Researcher: The surface in question lies on heat shock protein HspQ from Pectobacterium atrosepticum, where a nanobody covers a leucine-bearing loop, the neighbouring strands and part of a helix.

The target sequence is: MIISKFGLGQQIRHKLLGFPGVIIDIDPEYSLETPTWEEISGNDTPRSEPWYHVVMEDNEGQPMHTYLAEAHLMKEELSEHDHPSLNELAEVIQRRAPQLRH

The starting nanobody is: QVQLVESGGGLVQAGGSLRLSCAASGSGVSSYPMGWYRQAPGKQRELVAAITSGGRTNYADSVKGRFTISRGNAKNTVYLQMNSLSVEDTAVYYCAAIRLARDSSDIDYIDRVYWGQGTQVTVSS

Predicted structure:
């Protein structure tokens, strides 16, 4: 069982960059071959906690794929409407997340 | 190498204003996201405001409407205009510039964070 603070399609904000993003996938621990955990983690991000695939917006409002530890993220506050592409993505993911097809 | 020097801190009465400046030097820094962060005694450093090289801004909820981040013509300087200050804004304020990298798997990540030395802001009641 994955015990994660945030869920699929949840809007979040990067604590350091300030960029809003949407969670598109969740790993129970650091799961990438590249970048390696050593390249991405810094000193303060444990390997054995949830890591999130997140789509954020770059300088020009285009999507950028990031991979972030739970400690890098905070909840997005209500009434952030400056990001229509992220809002649309979040709605699509949330609509599909409970639909586990067999 | 990137070096950042903050200025403009000081003592101010509640309700007052201050303007912080951060002068960056170093190759490529005009293309990095930059921001202001603060650390009050006994608390973790937190984002106050950030600005991308393209001019997009982000603010902590606690400062929205009171603080404004901007980036100067020289592209290597950012400012934080702080209005309607309260005692809760008392902290050391740090400027940072953030270098992003992209992995061969197309994942963007923070490669390097450059920090300034910090400037004290104290709001008296």
């Amino acid at each position: 069982m994955i015990i994660s603070k945030f869920g699929l399609g949840q809007q979040i904000r990067h604590k350091l960059l300030g960029f809003p993003g949407v969670i598109i996938d969740i790993d129970p621990e650091y799961s990438l071959e590249t970048p390696t955990w050593e390249e991405i983690s810094g000193n303060d991000t444990p390997r054995s906690e949830p890591w999130y695939h997140v789509v954020m917006e770059d300088n020009e409002g285009q999507p950028m794929h990031t991979y972030l530890a739970e400690a890098h993220l905070m909840k997005e506050e209500l009434s952030e409407h400056d990001h229509p592409s992220l809002n649309e993505l979040a709605e699509v993911i949330q609509r599909r997340a409970p639909q586990l097809r067999h | 190498q990137v070096q950042l020097v903050e200025s403009g801190g000081g003592l101010v009465q509640a309700g007052g204003s201050l303007r912080l400046s951060c002068a960056a030097s170093g190759s490529g820094v005009s293309s990095y996201p930059m921001g202001w962060y603060r650390q009050a005694p006994g608390k973790q450093r937190e984002l106050v405001a950030a600005i991308t090289s393209g001019g997009r801004t982000n603010y902590a909820d606690s400062v929205k409407g009171r603080f404004t981040i901007s980036r100067g013509n020289a592209k290597n300087t950012v400012y934080l205009q702080m209005n309607s200050l309260s005692v809760e804004d008392t902290a050391v304020y740090y400027c940072a510039a953030i270098r992003l990298a992209r992995d061969s798997s197309d994942i963007d990540y923070i490669d390097r964070v450059y920090w300034g030395q910090g400037t004290q802001v104290t709001v008296s009641s």

How do they fit together?

Modeller: All structures and outcomes here are computer predictions, not measurements. Numbering runs sequentially along each chain, with no antibody scheme. Binder framework residues Y37 and W115 meet target L16, and the CDR2 loop lies by target G18, F19 and N59. The long CDR3 loop covers target L16 and L17, pairs its backbone with H65, and reaches P35 and I40. Each step makes one substitution in the parent sequence, meaning the best design so far.

Researcher: What does G54Q do in CDR2, where the glycine only grazes target N59?

Modeller: Predicted binding is essentially unchanged, so the parent sequence stays. The glutamine rests against target N59 and E60, while binder R56 loses its contact with N59. The gains and losses may simply cancel.

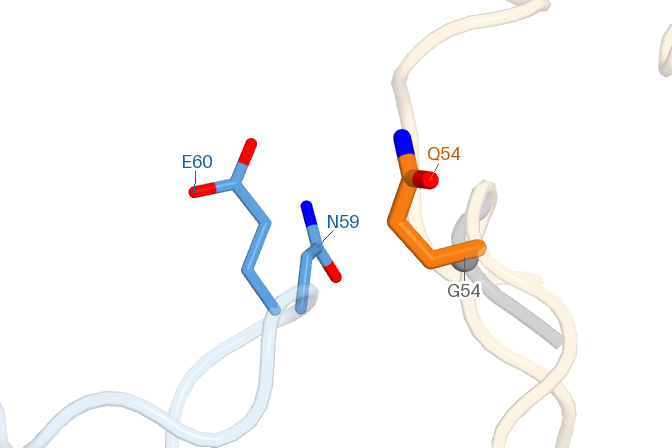
G54Q beside target N59 and E60, with the old side chain gray, the new one orange and target residues blue. In every panel, a dashed line is a polar contact in that particular model; only those that persist from model to model count as bonds in the text.

Researcher: And G54S, replacing that same glycine near target N59?

Modeller: It ranks far lower, and the binder cannot be placed on the target reliably. Since the larger glutamine is tolerated, neither crowding nor a strict need for glycine explains the drop.

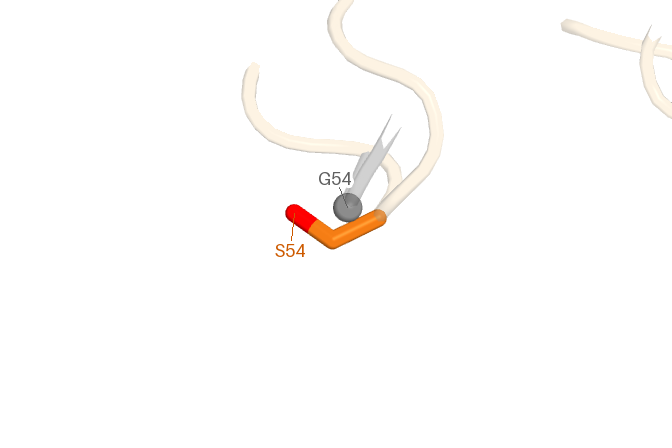
G54S, with the old binder superimposed on the new pose.

Researcher: In CDR3, I98 sits against target L16 and L17. How does I98L fare?

Modeller: Predicted binding is reduced. Leucine touches the same two residues, so the contacts offer no clear cause. Isoleucine branches closer to the backbone, and that shape may fit here better.

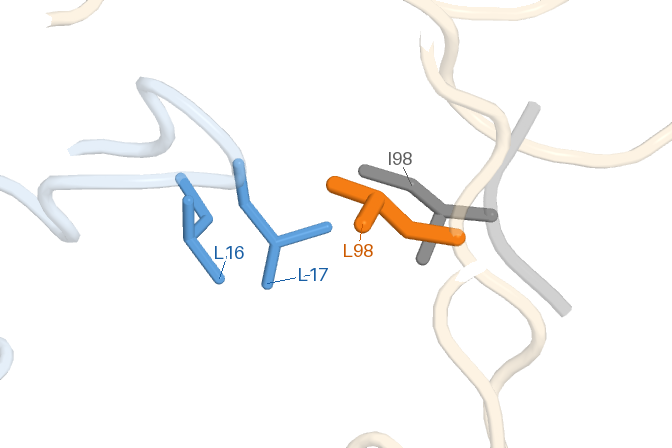
I98L with target L16 and L17.

Researcher: What about D106G? That CDR3 aspartate only brushes target H65.

Modeller: This variant ranks slightly higher and becomes the parent sequence. Glycine makes hardly any contact either, so the small benefit is probably indirect, perhaps from removing a charge or letting the loop turn more easily.

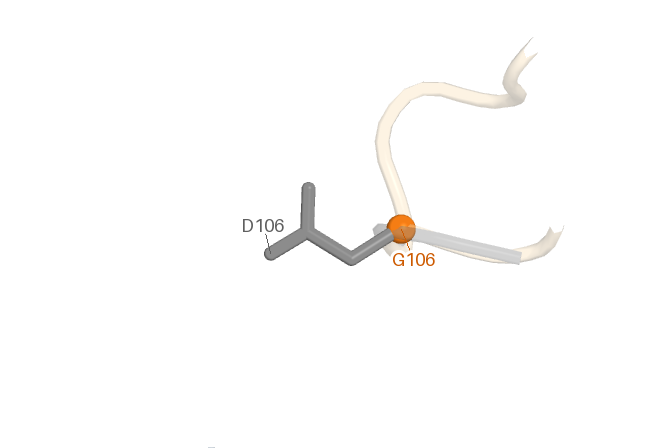
The D106G substitution in the binder.

Researcher: Binder D103 touches target T34 and P35 and lies near E39, another negative charge. What happens with D103K?

Modeller: Predicted binding falls sharply. The lysine forms a salt bridge with target E39 and still touches P35, but binder S105 loses its hydrogen bond to the target T34 backbone, and binder L100 leaves target L17. The new charge pair may come at the expense of how the whole loop sits.

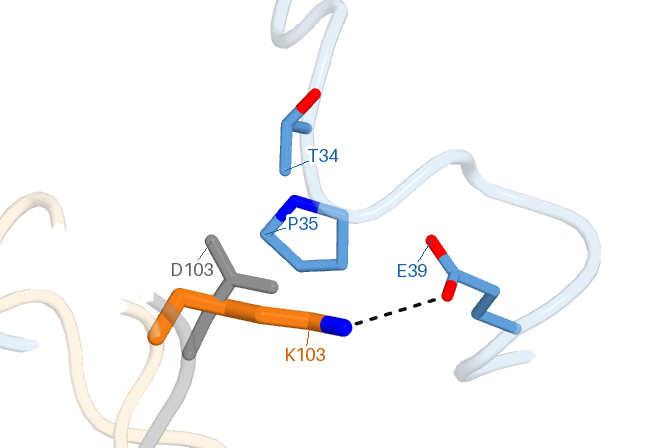
D103K with target T34, P35 and E39.

Researcher: R112 in CDR3 has no stable contact with the target. Does R112Y matter?

Modeller: The ranking is about the same, and arginine stays. Tyrosine finds no lasting partner either, which is consistent with a position contributing little in this parent sequence.

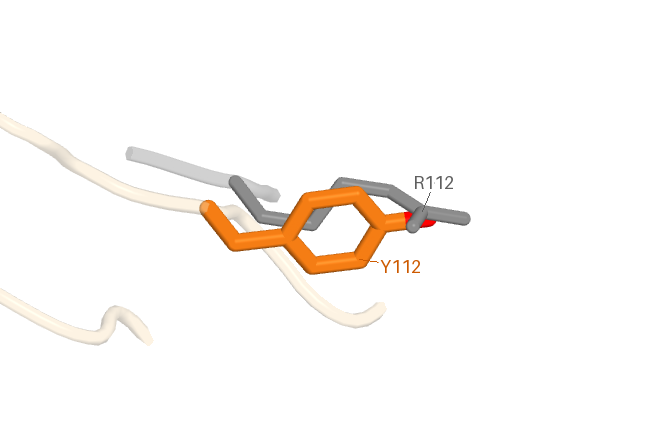
The R112Y substitution in the binder.

Researcher: Back in CDR2, S53 is now only just in reach of target N59. What comes of S53N?

Modeller: It ranks level with the parent sequence and is not kept. Asparagine lies against target N59 and hydrogen bonds to it, but binder L100 and I110 lose contact with target L17 and L16, respectively. A polar gain may be offset by lost hydrophobic packing.

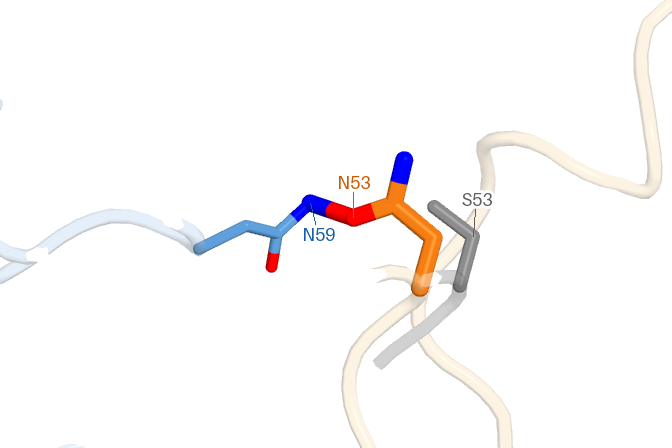
S53N with target N59.

Researcher: Binder L100 rests on target L17. How does L100F compare?

Modeller: It ranks much lower. The ring touches both L17 and M64 of the target, yet binder D103 comes away from target T34 and P35, and binder N58 loses a hydrogen bond to target R13. Making room for the ring plausibly shifts the binder.

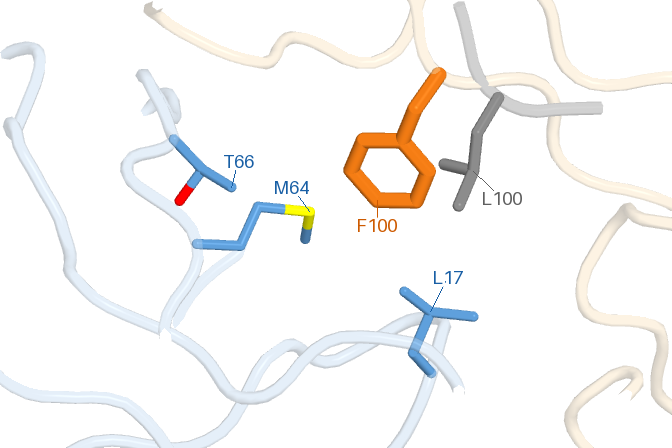
L100F with target L17, M64 and T66.

Researcher: In this parent sequence, binder R56 makes a salt bridge with target E57 and a hydrogen bond to the backbone of target D58. What follows from R56M?

Modeller: Predicted binding is reduced. Methionine lies against target N59 instead, and its uncharged side chain replaces neither polar interaction. This acidic stretch of the target probably suits a positive charge.

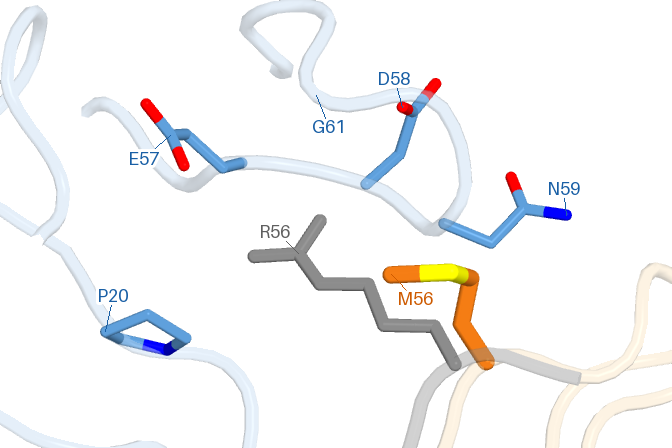
R56M with target P20, E57, D58, N59 and G61.

Researcher: D108 in CDR3 touches target M64 and pairs backbone to backbone with H65. What does D108L do?

Modeller: Predicted binding improves, and the substitution is carried forward. Leucine contacts target M64 and T66, and its backbone now pairs with target Y67 as well as H65. Leucine generally favors strand geometry more than aspartate does and is easier to bury, which may explain a gain despite some lost contacts at binder L100 and D103.

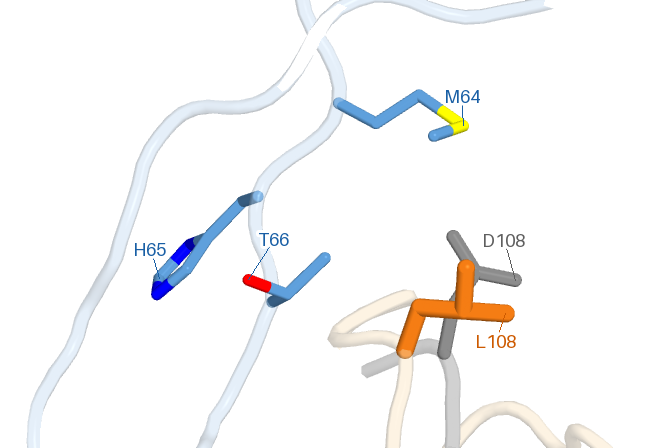
D108L with target M64, H65 and T66.

Researcher: Over in CDR1, P33 contacts target L17. Where does P33F rank?

Modeller: Higher, so it joins D106G and D108L in the parent sequence. Phenylalanine keeps target L17 and reaches F19, plausibly covering more of that hydrophobic patch. CDR2 also rearranges, with R56 forming a salt bridge to target E60 and the T57 backbone bonding to target N59, so the benefit need not come from the ring's own contacts.

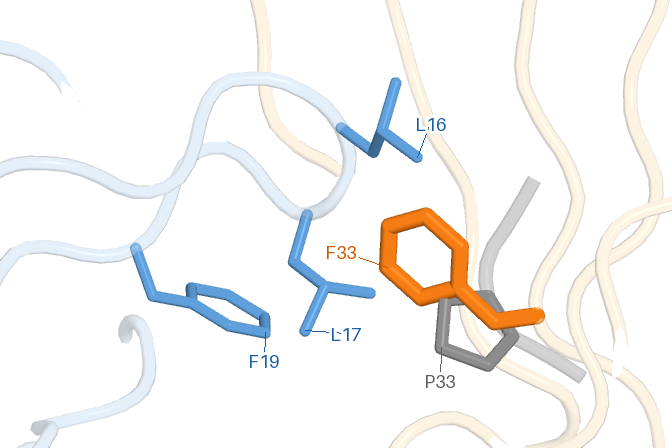
P33F with target L16, L17 and F19.

Researcher: Binder Y109 lies against target P35 and I40. What is the effect of Y109F, which removes its hydroxyl?

Modeller: Predicted binding is greatly reduced. The ring leaves target I40 and settles among Y30, L32, P35 and Y67. Binder D111 and R112 also lose their hydrogen bonds to target N43 and E39. The hydroxyl shows no hydrogen bond to the target itself, but it may help orient the ring and the loop that follows.

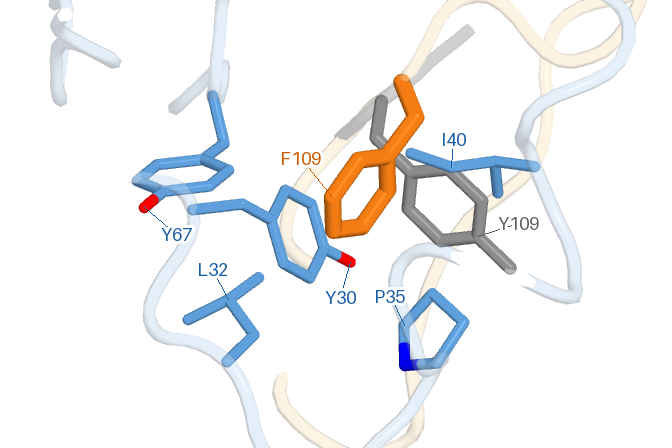
Y109F with target Y30, L32, P35, I40 and Y67.

Researcher: With binder F33 spanning target L17 and F19, what does F33L change?

Modeller: The ranking hardly moves, and phenylalanine is retained. Leucine only skims target L17, so direct contact with F19 appears dispensable. Perhaps part of the earlier gain comes from replacing proline, which restricts the backbone and lacks an amide hydrogen.

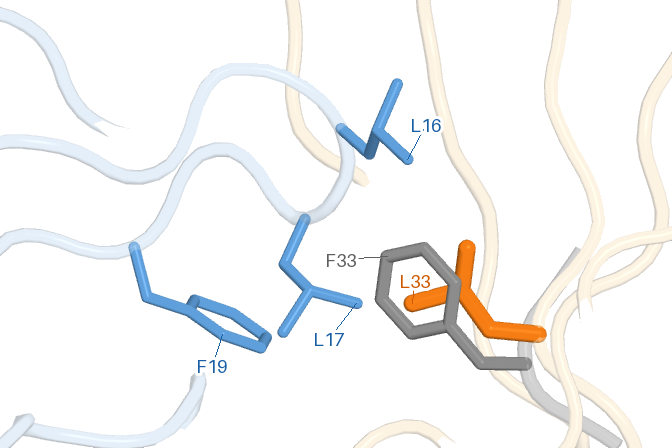
F33L with target L16, L17 and F19.

Researcher: Binder I107 lies along target H65, T66 and Y67. How about I107S?

Modeller: Predicted binding is about unchanged, leaving the parent sequence as it is. Serine keeps only the contact with target H65, while CDR2 gains some contacts and loses others. The bulk of isoleucine seems to matter little, possibly because the neighbouring backbone pairing holds this segment.

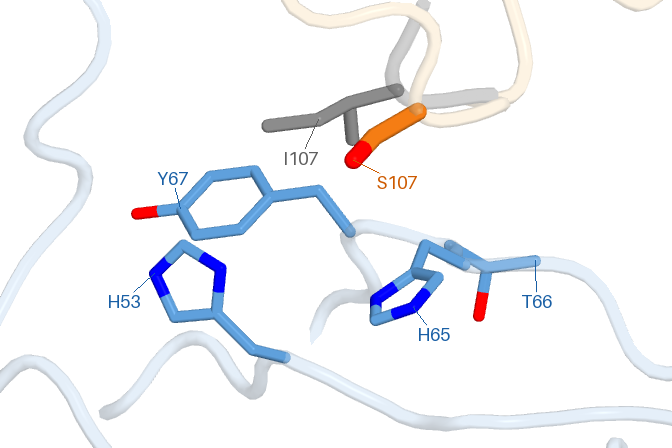
I107S with target H53, H65, T66 and Y67.

Researcher: Binder R112 now hydrogen bonds to the backbone of target E39. What does R112Y do in this setting?

Modeller: Here it ranks lower. Tyrosine moves against target S41 and G42, the backbones of binder I110 and D111 lose their bonds to target N43, and binder Y109 leaves target I40. A substitution that is neutral in the earlier parent sequence probably costs something now because arginine has a role in holding the loop.

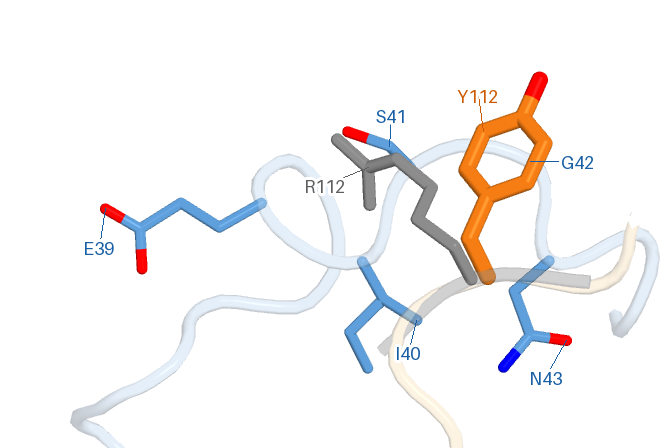
R112Y with target E39, I40, S41, G42 and N43.

Researcher: Binder L108 touches target T66 and pairs with the backbone of H65 and Y67. What happens with L108Y?

Modeller: The two rank about equally, so leucine stays. Tyrosine preserves the backbone pairing and contacts target M64 and T66. The position seems to accept different large, uncharged side chains as long as that pairing holds.

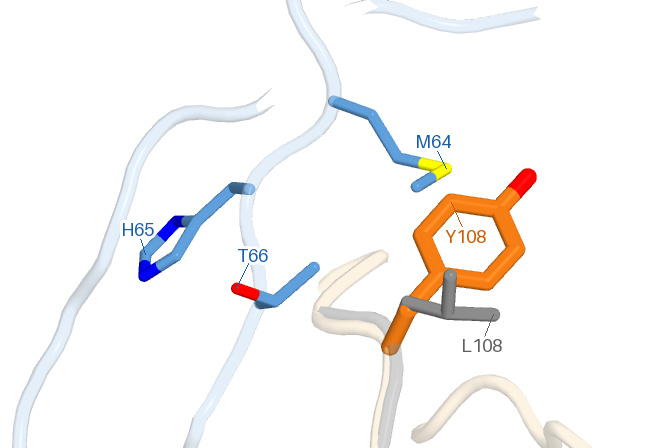
L108Y with target M64, H65 and T66.

Researcher: Which design is best overall?

Modeller: The one carrying P33F, D106G and D108L. It ranks far higher than the start, and its interface is predicted with confidence.

Its sequence is: QVQLVESGGGLVQAGGSLRLSCAASGSGVSSYFMGWYRQAPGKQRELVAAITSGGRTNYADSVKGRFTISRGNAKNTVYLQMNSLSVEDTAVYYCAAIRLARDSSGILYIDRVYWGQGTQVTVSS

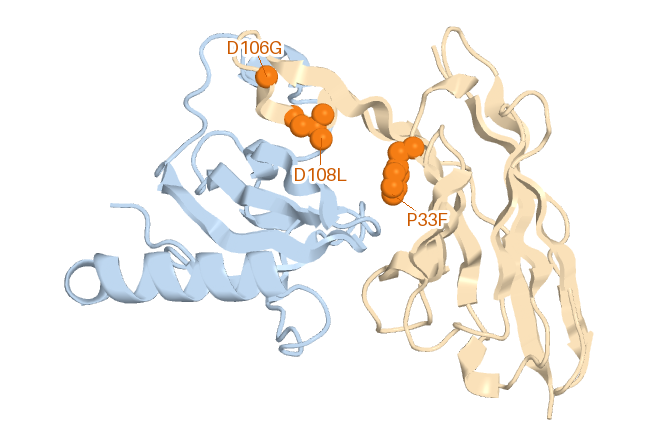
The whole final complex, with the target pale blue, the binder pale orange and side chains that differ from the start as orange spheres.

Researcher: What does this target want from a binder, then?

Modeller: The predictions favor hydrophobic cover for target L16, L17 and F19, supplied by binder F33, Y37, I98, L100, V113 and W115, though Y37, V113 and W115 are never varied. Shape appears to count: isoleucine is preferred to leucine at binder position 98, and leucine strongly to phenylalanine at 100, whereas 33 takes phenylalanine or leucine in place of proline.

They also favor backbone pairing with target H65 and Y67, with leucine or tyrosine replacing aspartate at binder position 108. Next to it, 107 accepts isoleucine or serine, and glycine has a slight edge at 106. Tyrosine is favored at 109, against target P35 and I40. Arginine is favored at 56, beside the target's acidic stretch, and at 112 once it reaches the target E39 backbone.

The substitutions to avoid most, by these predictions, are G54S, D103K, L100F and Y109F. The first is unexplained, while the other three each gain local contacts and lose others across the interface, so a new salt bridge or ring contact is best judged together with what it displaces.